Interviewer: What surface does this minibinder cover?

Designer: A patch on a nitrogen fixation protein from Pseudomonadota, where helices and strands present leucines, valines and a phenylalanine beside an acidic loop.

Interviewer: The target sequence is: MTTPQAVSLCPSAQPDTPGARVFAVVGGTAAEPELSYLDEALPLTPELVALTAPVTPAEVFRIAGHCAQSRACLHWAEDSSRCRLAVRTVRMANVVVSKPPRCAIRSECQWWAQEGVSGCLRCPQVLTHDAAQTEATRRAADPHNLAAAQ

The 91-residue binder starts as: SNRKDVALRNLKLVEFFLDERKVTGMRKIAKRAIKAVRKVLEGESSDELLSILKKLESFFRIKKISKREIPEEDKRELIGIVRELVEIIKQ

Folding the sequences together gives this model.
């Protein structure tokens, strides 16, 4: 039995998350988000951070990072060992791509392990920056929205 | 200006990701940069900037850039065009 938790990645990480790496470049609009996926994830180096100035890296990049798989993350459900943000995203966010994209972090992604393709079809809507998101996306991102995470 | 900052950021992303050689969405990244430079031209016309931007647009029209790889000669040409645009905008 393997323990994939040792290498599990959150696809909705912040720039300061341990193991932060860029797996996509953000484009499109808040209403119709679009991602340009990288063939492989790149460490979030000071050089990459500098390229995003004057905005934050999270406005320019989708960032993956170590999933704590513990209550250190507000979205983690200890009792079910699941990410509640992934649950809410699948339940509340619209499908925005016609097929799962080629994603460099898929094999290590907590959302892939937990929700499969359903998460990937909605992943472009998830922004780590509090921009002009749709109401559904904003409510899905809210860690206090526990009812939608059941 | 804000428009110039956006254009410079997108042009630098094009250059960075070409150098990394592993970008599936390179065409989309380049299209964003082109749109951003056109926004600069809308605010402050420049025959020089427009001329170089047209080279970038023609590059993508003539060269079929695959989602997997770009020939090294084509990468050098594209990087050269991008750097020229950056220098003009920085003035």
């Amino acid at each position: 039995m393997t323990t994939p938790q040792a290498v599990s990645l959150c696809p909705s990480a912040q720039p300061d998350t341990p193991g932060a790496r860029v797996f996509a470049v953000v484009g499109g609009t808040a209403a119709e988000p679009e991602l340009s996926y990288l063939d492989e994830a790149l460490p979030l180096t000071p050089e990459l951070v500098a390229l995003t100035a004057p905005v934050t890296p999270a406005e320019v990049f989708r960032i993956a990072g170590h999933c704590a798989q513990s209550r250190a993350c507000l979205h983690w459900a200890e009792d079910s060992s699941r990410c509640r943000l992934a649950v809410r995203t699948v339940r509340m966010a619209n499908v925005v791509v016609s097929k799962p994209p080629r994603c460099a972090i898929r094999s290590e992604c907590q959302w892939w392990a937990q929700e499969g393709v359903s998460g990937c079809l909605r992943c472009p809507q998830v922004l780590t920056h509090d921009a002009a998101q749709t109401e559904a996306t904003r409510r899905a991102a809210d860690p206090h929205n526990l009812a939608a995470a059941q | 200006s804000n428009r110039k900052d956006v254009a410079l950021r997108n042009l630098k992303l094009v250059e960075f990701f070409l150098d990394e050689r592993k970008v599936t969405g390179m065409r989309k990244i380049a299209k964003r940069a082109i749109k951003a430079v056109r926004k600069v031209l809308e605010g402050e016309s420049s025959d020089e900037l427009l001329s170089i931007l047209k080279k970038l647009e023609s590059f993508f029209r003539i060269k079929k850039i695959s989602k997997r790889e770009i020939p090294e000669e084509d990468k050098r040409e594209l990087i050269g065009i991008v750097r020229e645009l950056v220098e003009i905008i920085k003035q």

How is each swap in the binder judged?

Designer: Its effect is inferred from a predicted complex, so structures and outcomes alike are computed, not measured. Each design is compared with the best so far, the baseline.

Interviewer: Would Lys22 to Glu help or hurt the predicted interaction?

Designer: Help. This binder loop residue gives up a salt bridge with target Glu40, but now hydrogen-bonds to the backbone of target Asp39 and Glu40 and rests against Leu38 and Leu42. Backbone amides are good partners for a carboxylate, which probably outweighs the like charge of Asp39. This becomes the baseline.

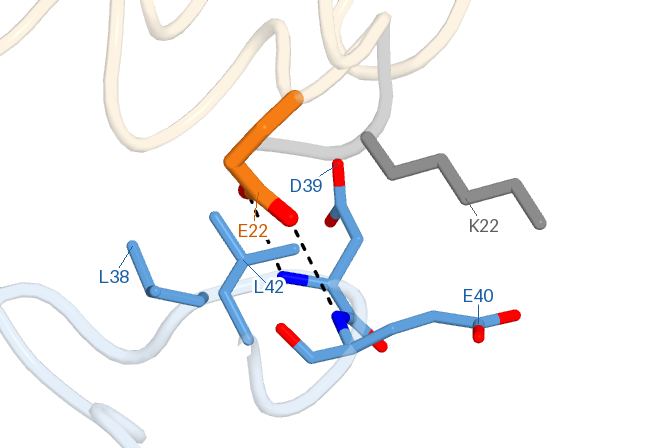
Lys22 to Glu, with the old side chain gray, the new one orange, and target Leu38, Asp39, Glu40 and Leu42 blue. Throughout, dashed lines are the polar contacts of just the one model drawn; only those that persist from model to model count as bonds in the text.

Interviewer: Tell me plainly whether Phe16 to Tyr, Glu20 to Lys and Glu22 to Thr together help or harm predicted binding.

Designer: They harm it. Tyr16 keeps the phenylalanine's contacts, but Lys20 leaves target Leu42, and Thr22 bonds to target Asp39 only backbone to backbone. A looser hold on the target loop is plausible, though no single swap can be blamed.

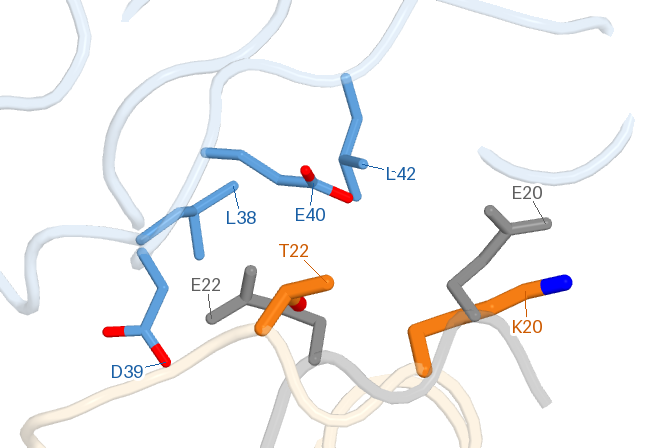
Glu22 to Thr and Glu20 to Lys, with target Leu38, Asp39, Glu40 and Leu42.

Interviewer: Before I put Leu13 to Phe on the order sheet, is it expected to hurt binding?

Designer: Yes, predicted binding suffers badly. Leu13, on the binder's first helix, sits against target Leu51 and Phe61. Phenylalanine keeps those and adds Val25, so the contacts don't explain the drop. The rigid ring may simply fit less well.

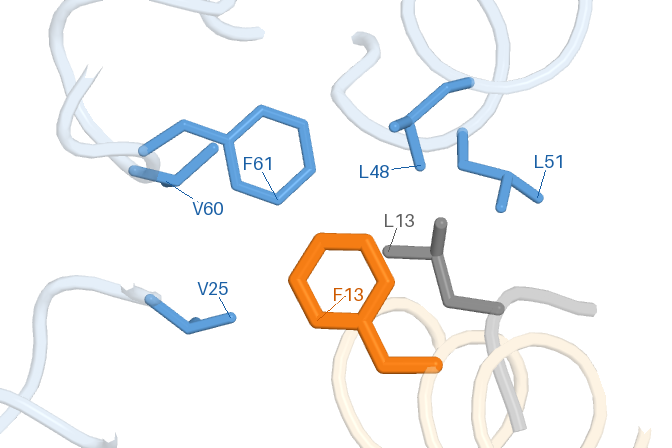
Leu13 to Phe, with target Val25, Leu51 and Phe61.

Interviewer: Is binding lost with Glu20 to Ile, Glu22 to Met and Thr24 to Arg?

Designer: Yes, modelled binding declines. Ile20 still meets target Leu42, but Met22 loses the hydrogen bonds to the target backbone. Arg24, on the binder's second helix, forms a salt bridge with target Asp39 while approaching the target's positive Arg102. Either the missing bonds or repulsion could contribute.

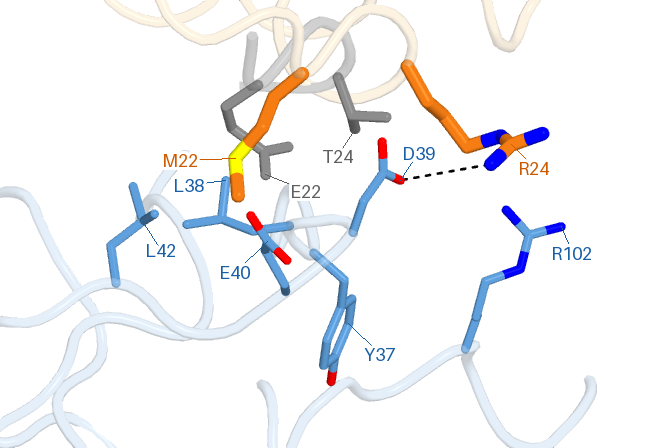
Glu22 to Met and Thr24 to Arg, with target Asp39, Glu40 and Arg102.

Interviewer: Would Arg9 to Met, Lys12 to Leu and Glu20 to Leu help or hurt?

Designer: Hurt, in the prediction. Met9 keeps target Thr52 but trades Leu51 for Ala53 and Val60. Neither new leucine gains a partner, and binder Glu22 loses its bond to target Glu40. Extra hydrophobicity along the first helix apparently isn't enough.

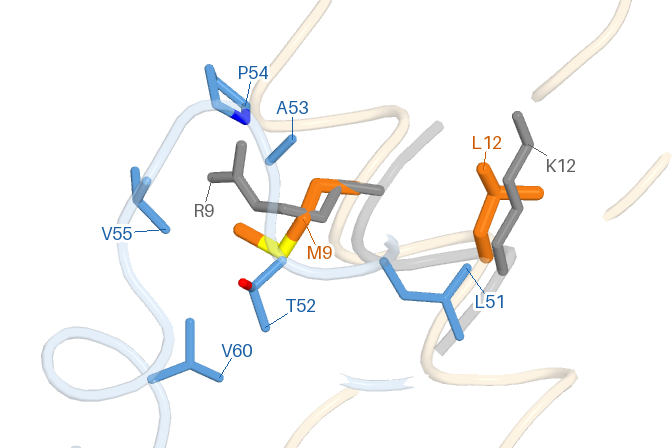
Arg9 to Met and Lys12 to Leu, with target Leu51, Thr52, Ala53 and Val60.

Interviewer: Tell me plainly whether Arg9 to Val, Leu13 to Met and Lys67 to His help or harm.

Designer: They harm predicted binding greatly. In the baseline, Arg9 and Leu13 both lean on target Leu51, while loop residue Lys67 only grazes target Asp39. This design cannot be placed reliably, so there are no new contacts to interpret.

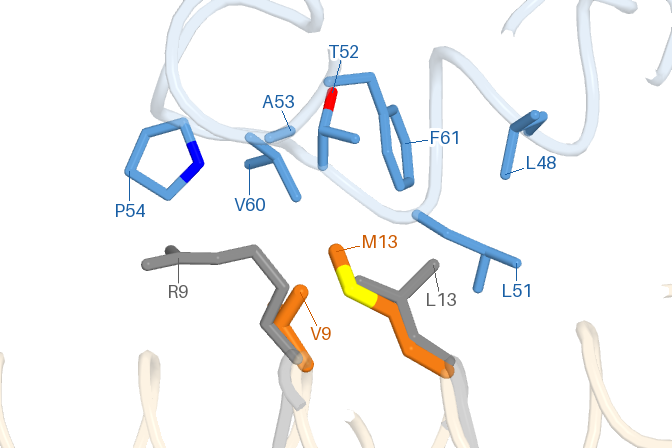
Arg9 to Val and Leu13 to Met, laid onto the baseline's pose, with target Leu51, Thr52 and Phe61.

Interviewer: Before I order Glu22 to His, does it hurt binding?

Designer: Yes, computed binding suffers. His22 touches only target Leu42, and the bonds to the target backbone disappear. As a lone swap, it supports the idea that those bonds matter.

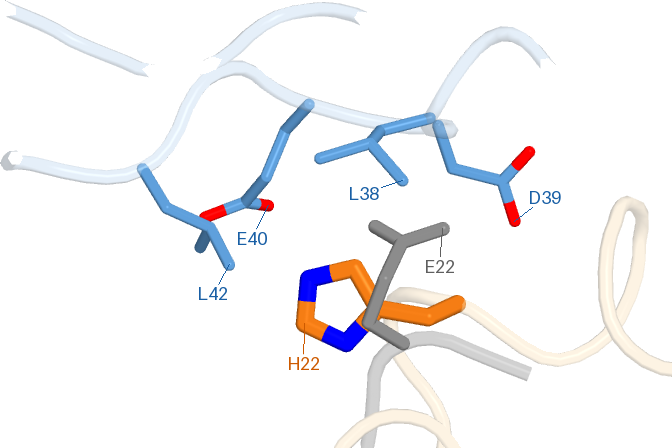
Glu22 to His, with target Leu38, Asp39, Glu40 and Leu42.

Interviewer: Is binding lost with Phe16 to Tyr, Glu20 to Tyr and Glu22 to Lys?

Designer: Yes, it is predicted to fall sharply. The tyrosines keep their predecessors' partners, but Lys22 merely brushes target Asp39 and Glu40. Binder Lys28 also leaves target Ser36, and binder Arg32 loses its hydrogen bond to the backbone of target Val26. The cost may be spread across these sites.

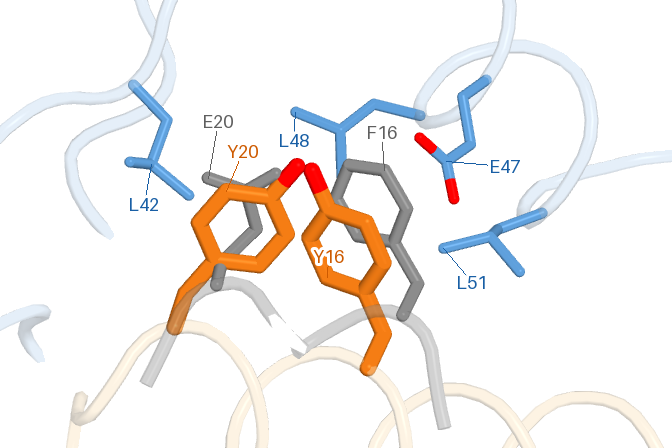
Phe16 to Tyr and Glu20 to Tyr, with target Leu42, Glu47, Leu48 and Leu51.

Interviewer: Would Glu22 to Ile help or hurt the modelled interaction?

Designer: Hurt, by a wide margin. Ile22 hardly reaches target Asp39, and binder Glu20 comes off target Leu42. A branched hydrocarbon cannot accept hydrogen bonds, which probably leaves the binder's loop without its anchor.

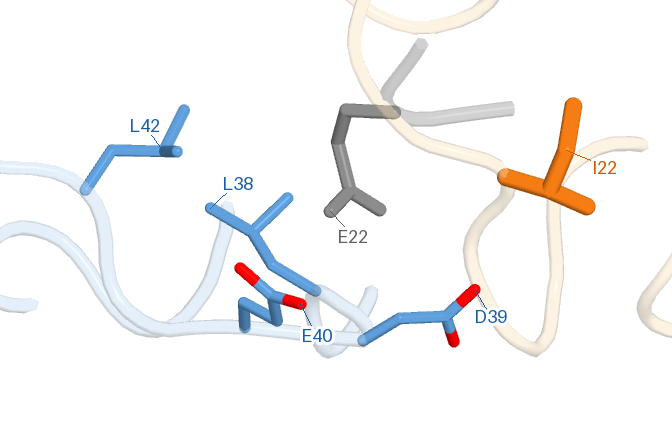
Glu22 to Ile, with target Leu38, Asp39, Glu40 and Leu42.

Interviewer: Tell me plainly whether Phe16 to Trp, Thr24 to Ile and Ile29 to Val help or harm.

Designer: They help predicted binding. Trp16 exchanges target Glu47 for Leu42 while keeping Leu48 and Leu51, a natural setting for a large aromatic. Ile24 lies against target Asp39 instead of hydrogen-bonding to it, and Val29, like the isoleucine, just skims target Val25. Binder Phe17 also gains target Leu38. The credit can't be divided, and all three swaps enter the baseline.

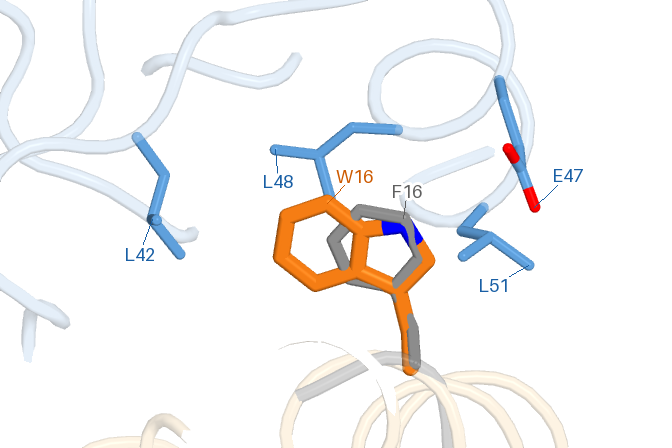
Phe16 to Trp, with target Leu42, Glu47, Leu48 and Leu51.

Interviewer: Before I order Trp16 to Tyr, Leu18 to Ala and Gly25 to Thr, do they hurt binding?

Designer: No, they're predicted to be essentially neutral. Tyr16 trades target Leu42 for Glu47, and position 18 has no lasting target contact either way. Thr25 settles against target Val25 and Leu38 and hydrogen-bonds to Ser36, but contacts elsewhere fall away. Gains and losses may cancel, and the baseline stays.

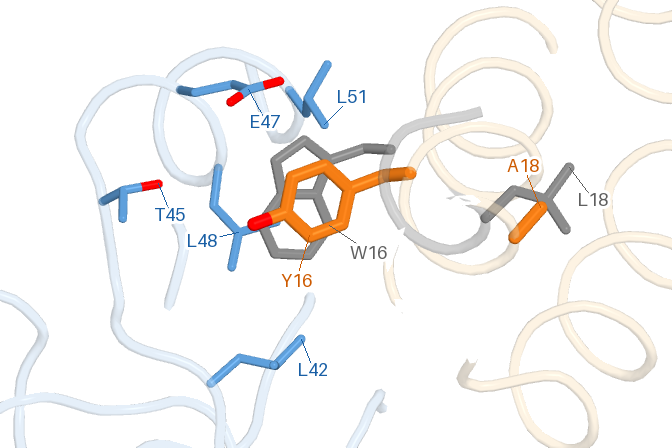
Trp16 to Tyr and Leu18 to Ala, with target Leu42, Glu47, Leu48 and Leu51.

Interviewer: Is binding lost with Arg9 to Asp, Leu13 to Pro and Ile24 to Gly?

Designer: Yes, predicted binding drops steeply, with no dependable bound arrangement. The old residues touch target Thr52, Phe61 and Asp39, respectively, among others. Proline and glycine tend to destabilize helices, and Asp9 reverses a charge, so several causes are possible.

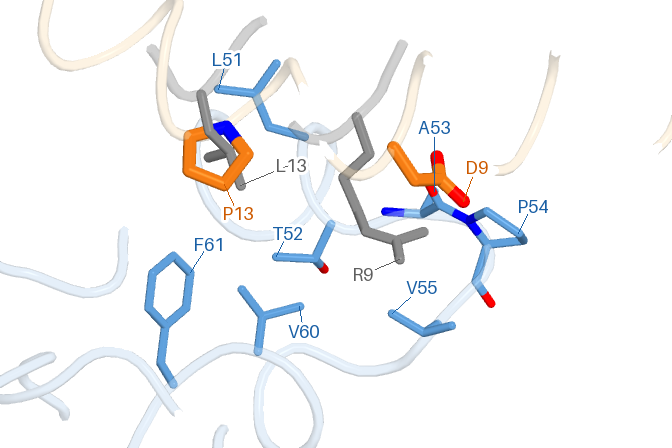
Arg9 to Asp and Leu13 to Pro, laid onto the baseline's pose, with target Leu51, Thr52, Val55 and Phe61.

Interviewer: Would Asp5 to Ser, Arg9 to Gly and Phe17 to Leu help or hurt?

Designer: Hurt severely, by the prediction. In the baseline, Asp5 meets target Pro54, Arg9 meets target Thr52 and Val55, and Phe17 spans target Val25, Leu38, Leu42 and Phe61. Shrinking all three probably strips packing from the first helix, though this design's placement is too uncertain to tell.

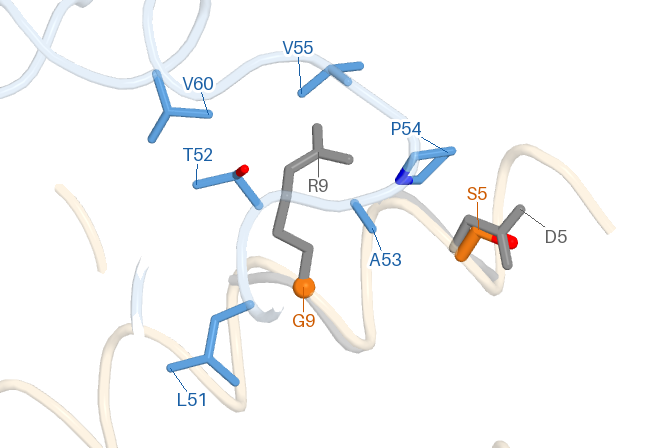
Arg9 to Gly and Asp5 to Ser, laid onto the baseline's pose, with target Thr52, Pro54 and Val55.

Interviewer: Tell me plainly whether Asp5 to Ser, Leu13 to Phe and Glu22 to Asp help or harm.

Designer: They do great harm to computed binding, and no trustworthy complex emerges. Aspartate may be too short to keep Glu22's bond to the backbone of target Asp39. But Phe13 alone is already costly in an earlier design, so this doesn't settle aspartate's effect.

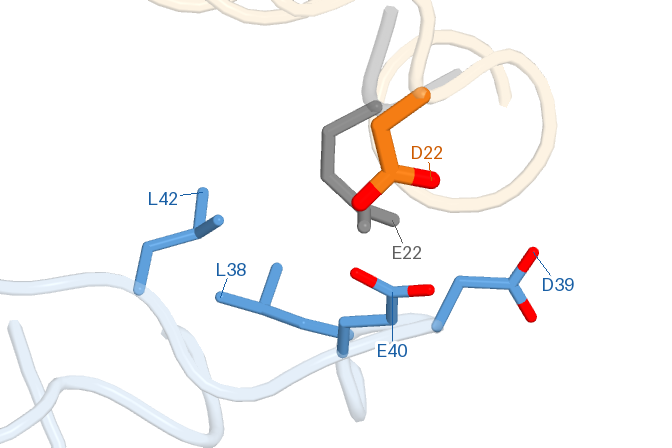
Glu22 to Asp, with target Leu38, Asp39, Glu40 and Leu42.

Interviewer: Before I order Trp16 to Phe, Gly25 to Ala and Arg32 to Trp, do they hurt binding?

Designer: No, they're actually predicted to help. Where Arg32 bonds to the backbone of target Val26, Trp32 spreads over target Val25, Val26, Gly27 and Glu34 and hydrogen-bonds to Glu34. A flat ring with an NH donor plausibly suits these strands. Binder Lys28 gains a salt bridge with that glutamate, Phe16 regains target Glu47, and Ala25 makes only glancing contact. Although binder Phe17 loses target Leu42 and Phe61, the three swaps succeed as a group and are kept.

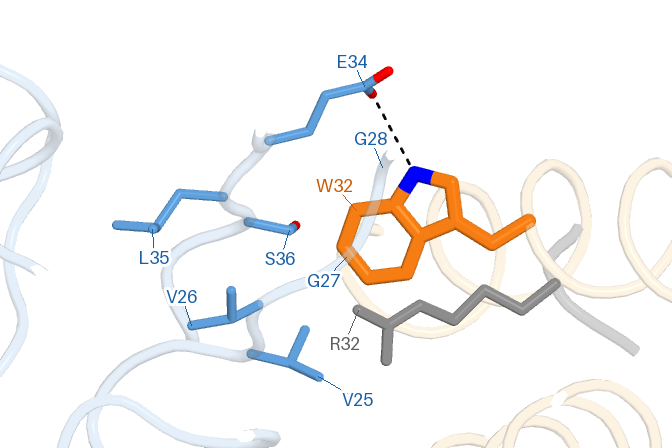
Arg32 to Trp, with target Val25, Val26, Gly27 and Glu34.

Interviewer: Which design is best overall?

Designer: That one, with a confidently modelled interface and far better predicted binding than the start. It carries Lys22 to Glu, Thr24 to Ile, Gly25 to Ala, Ile29 to Val and Arg32 to Trp.

Its sequence is: SNRKDVALRNLKLVEFFLDEREVIAMRKVAKWAIKAVRKVLEGESSDELLSILKKLESFFRIKKISKREIPEEDKRELIGIVRELVEIIKQ

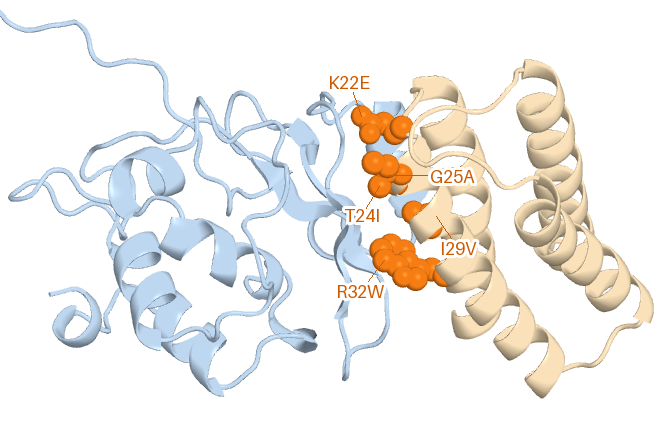
The whole final complex, target pale blue and binder pale orange, with side chains that differ from the start as orange spheres.

Interviewer: What does this target want from a binder?

Designer: The predictions favor a first helix that covers the hydrophobic patch: Leu13 on target Leu51 and Phe61, an aromatic at 16 on target Leu48 and Leu51, and Phe17 on target Val25 and Leu38, with Arg9 on target Thr52. In the loop they favor Glu22, bonded to the backbone of target Asp39 and Glu40. On the second helix they favor Trp32 across the strands and Lys28 paired with target Glu34, though neither is tested alone.

They disfavor phenylalanine at 13 and lysine, histidine or isoleucine at 22. On weaker evidence, from combined swaps, they also argue against replacing Arg9, shrinking Phe17, or introducing proline or glycine where the helices meet the target.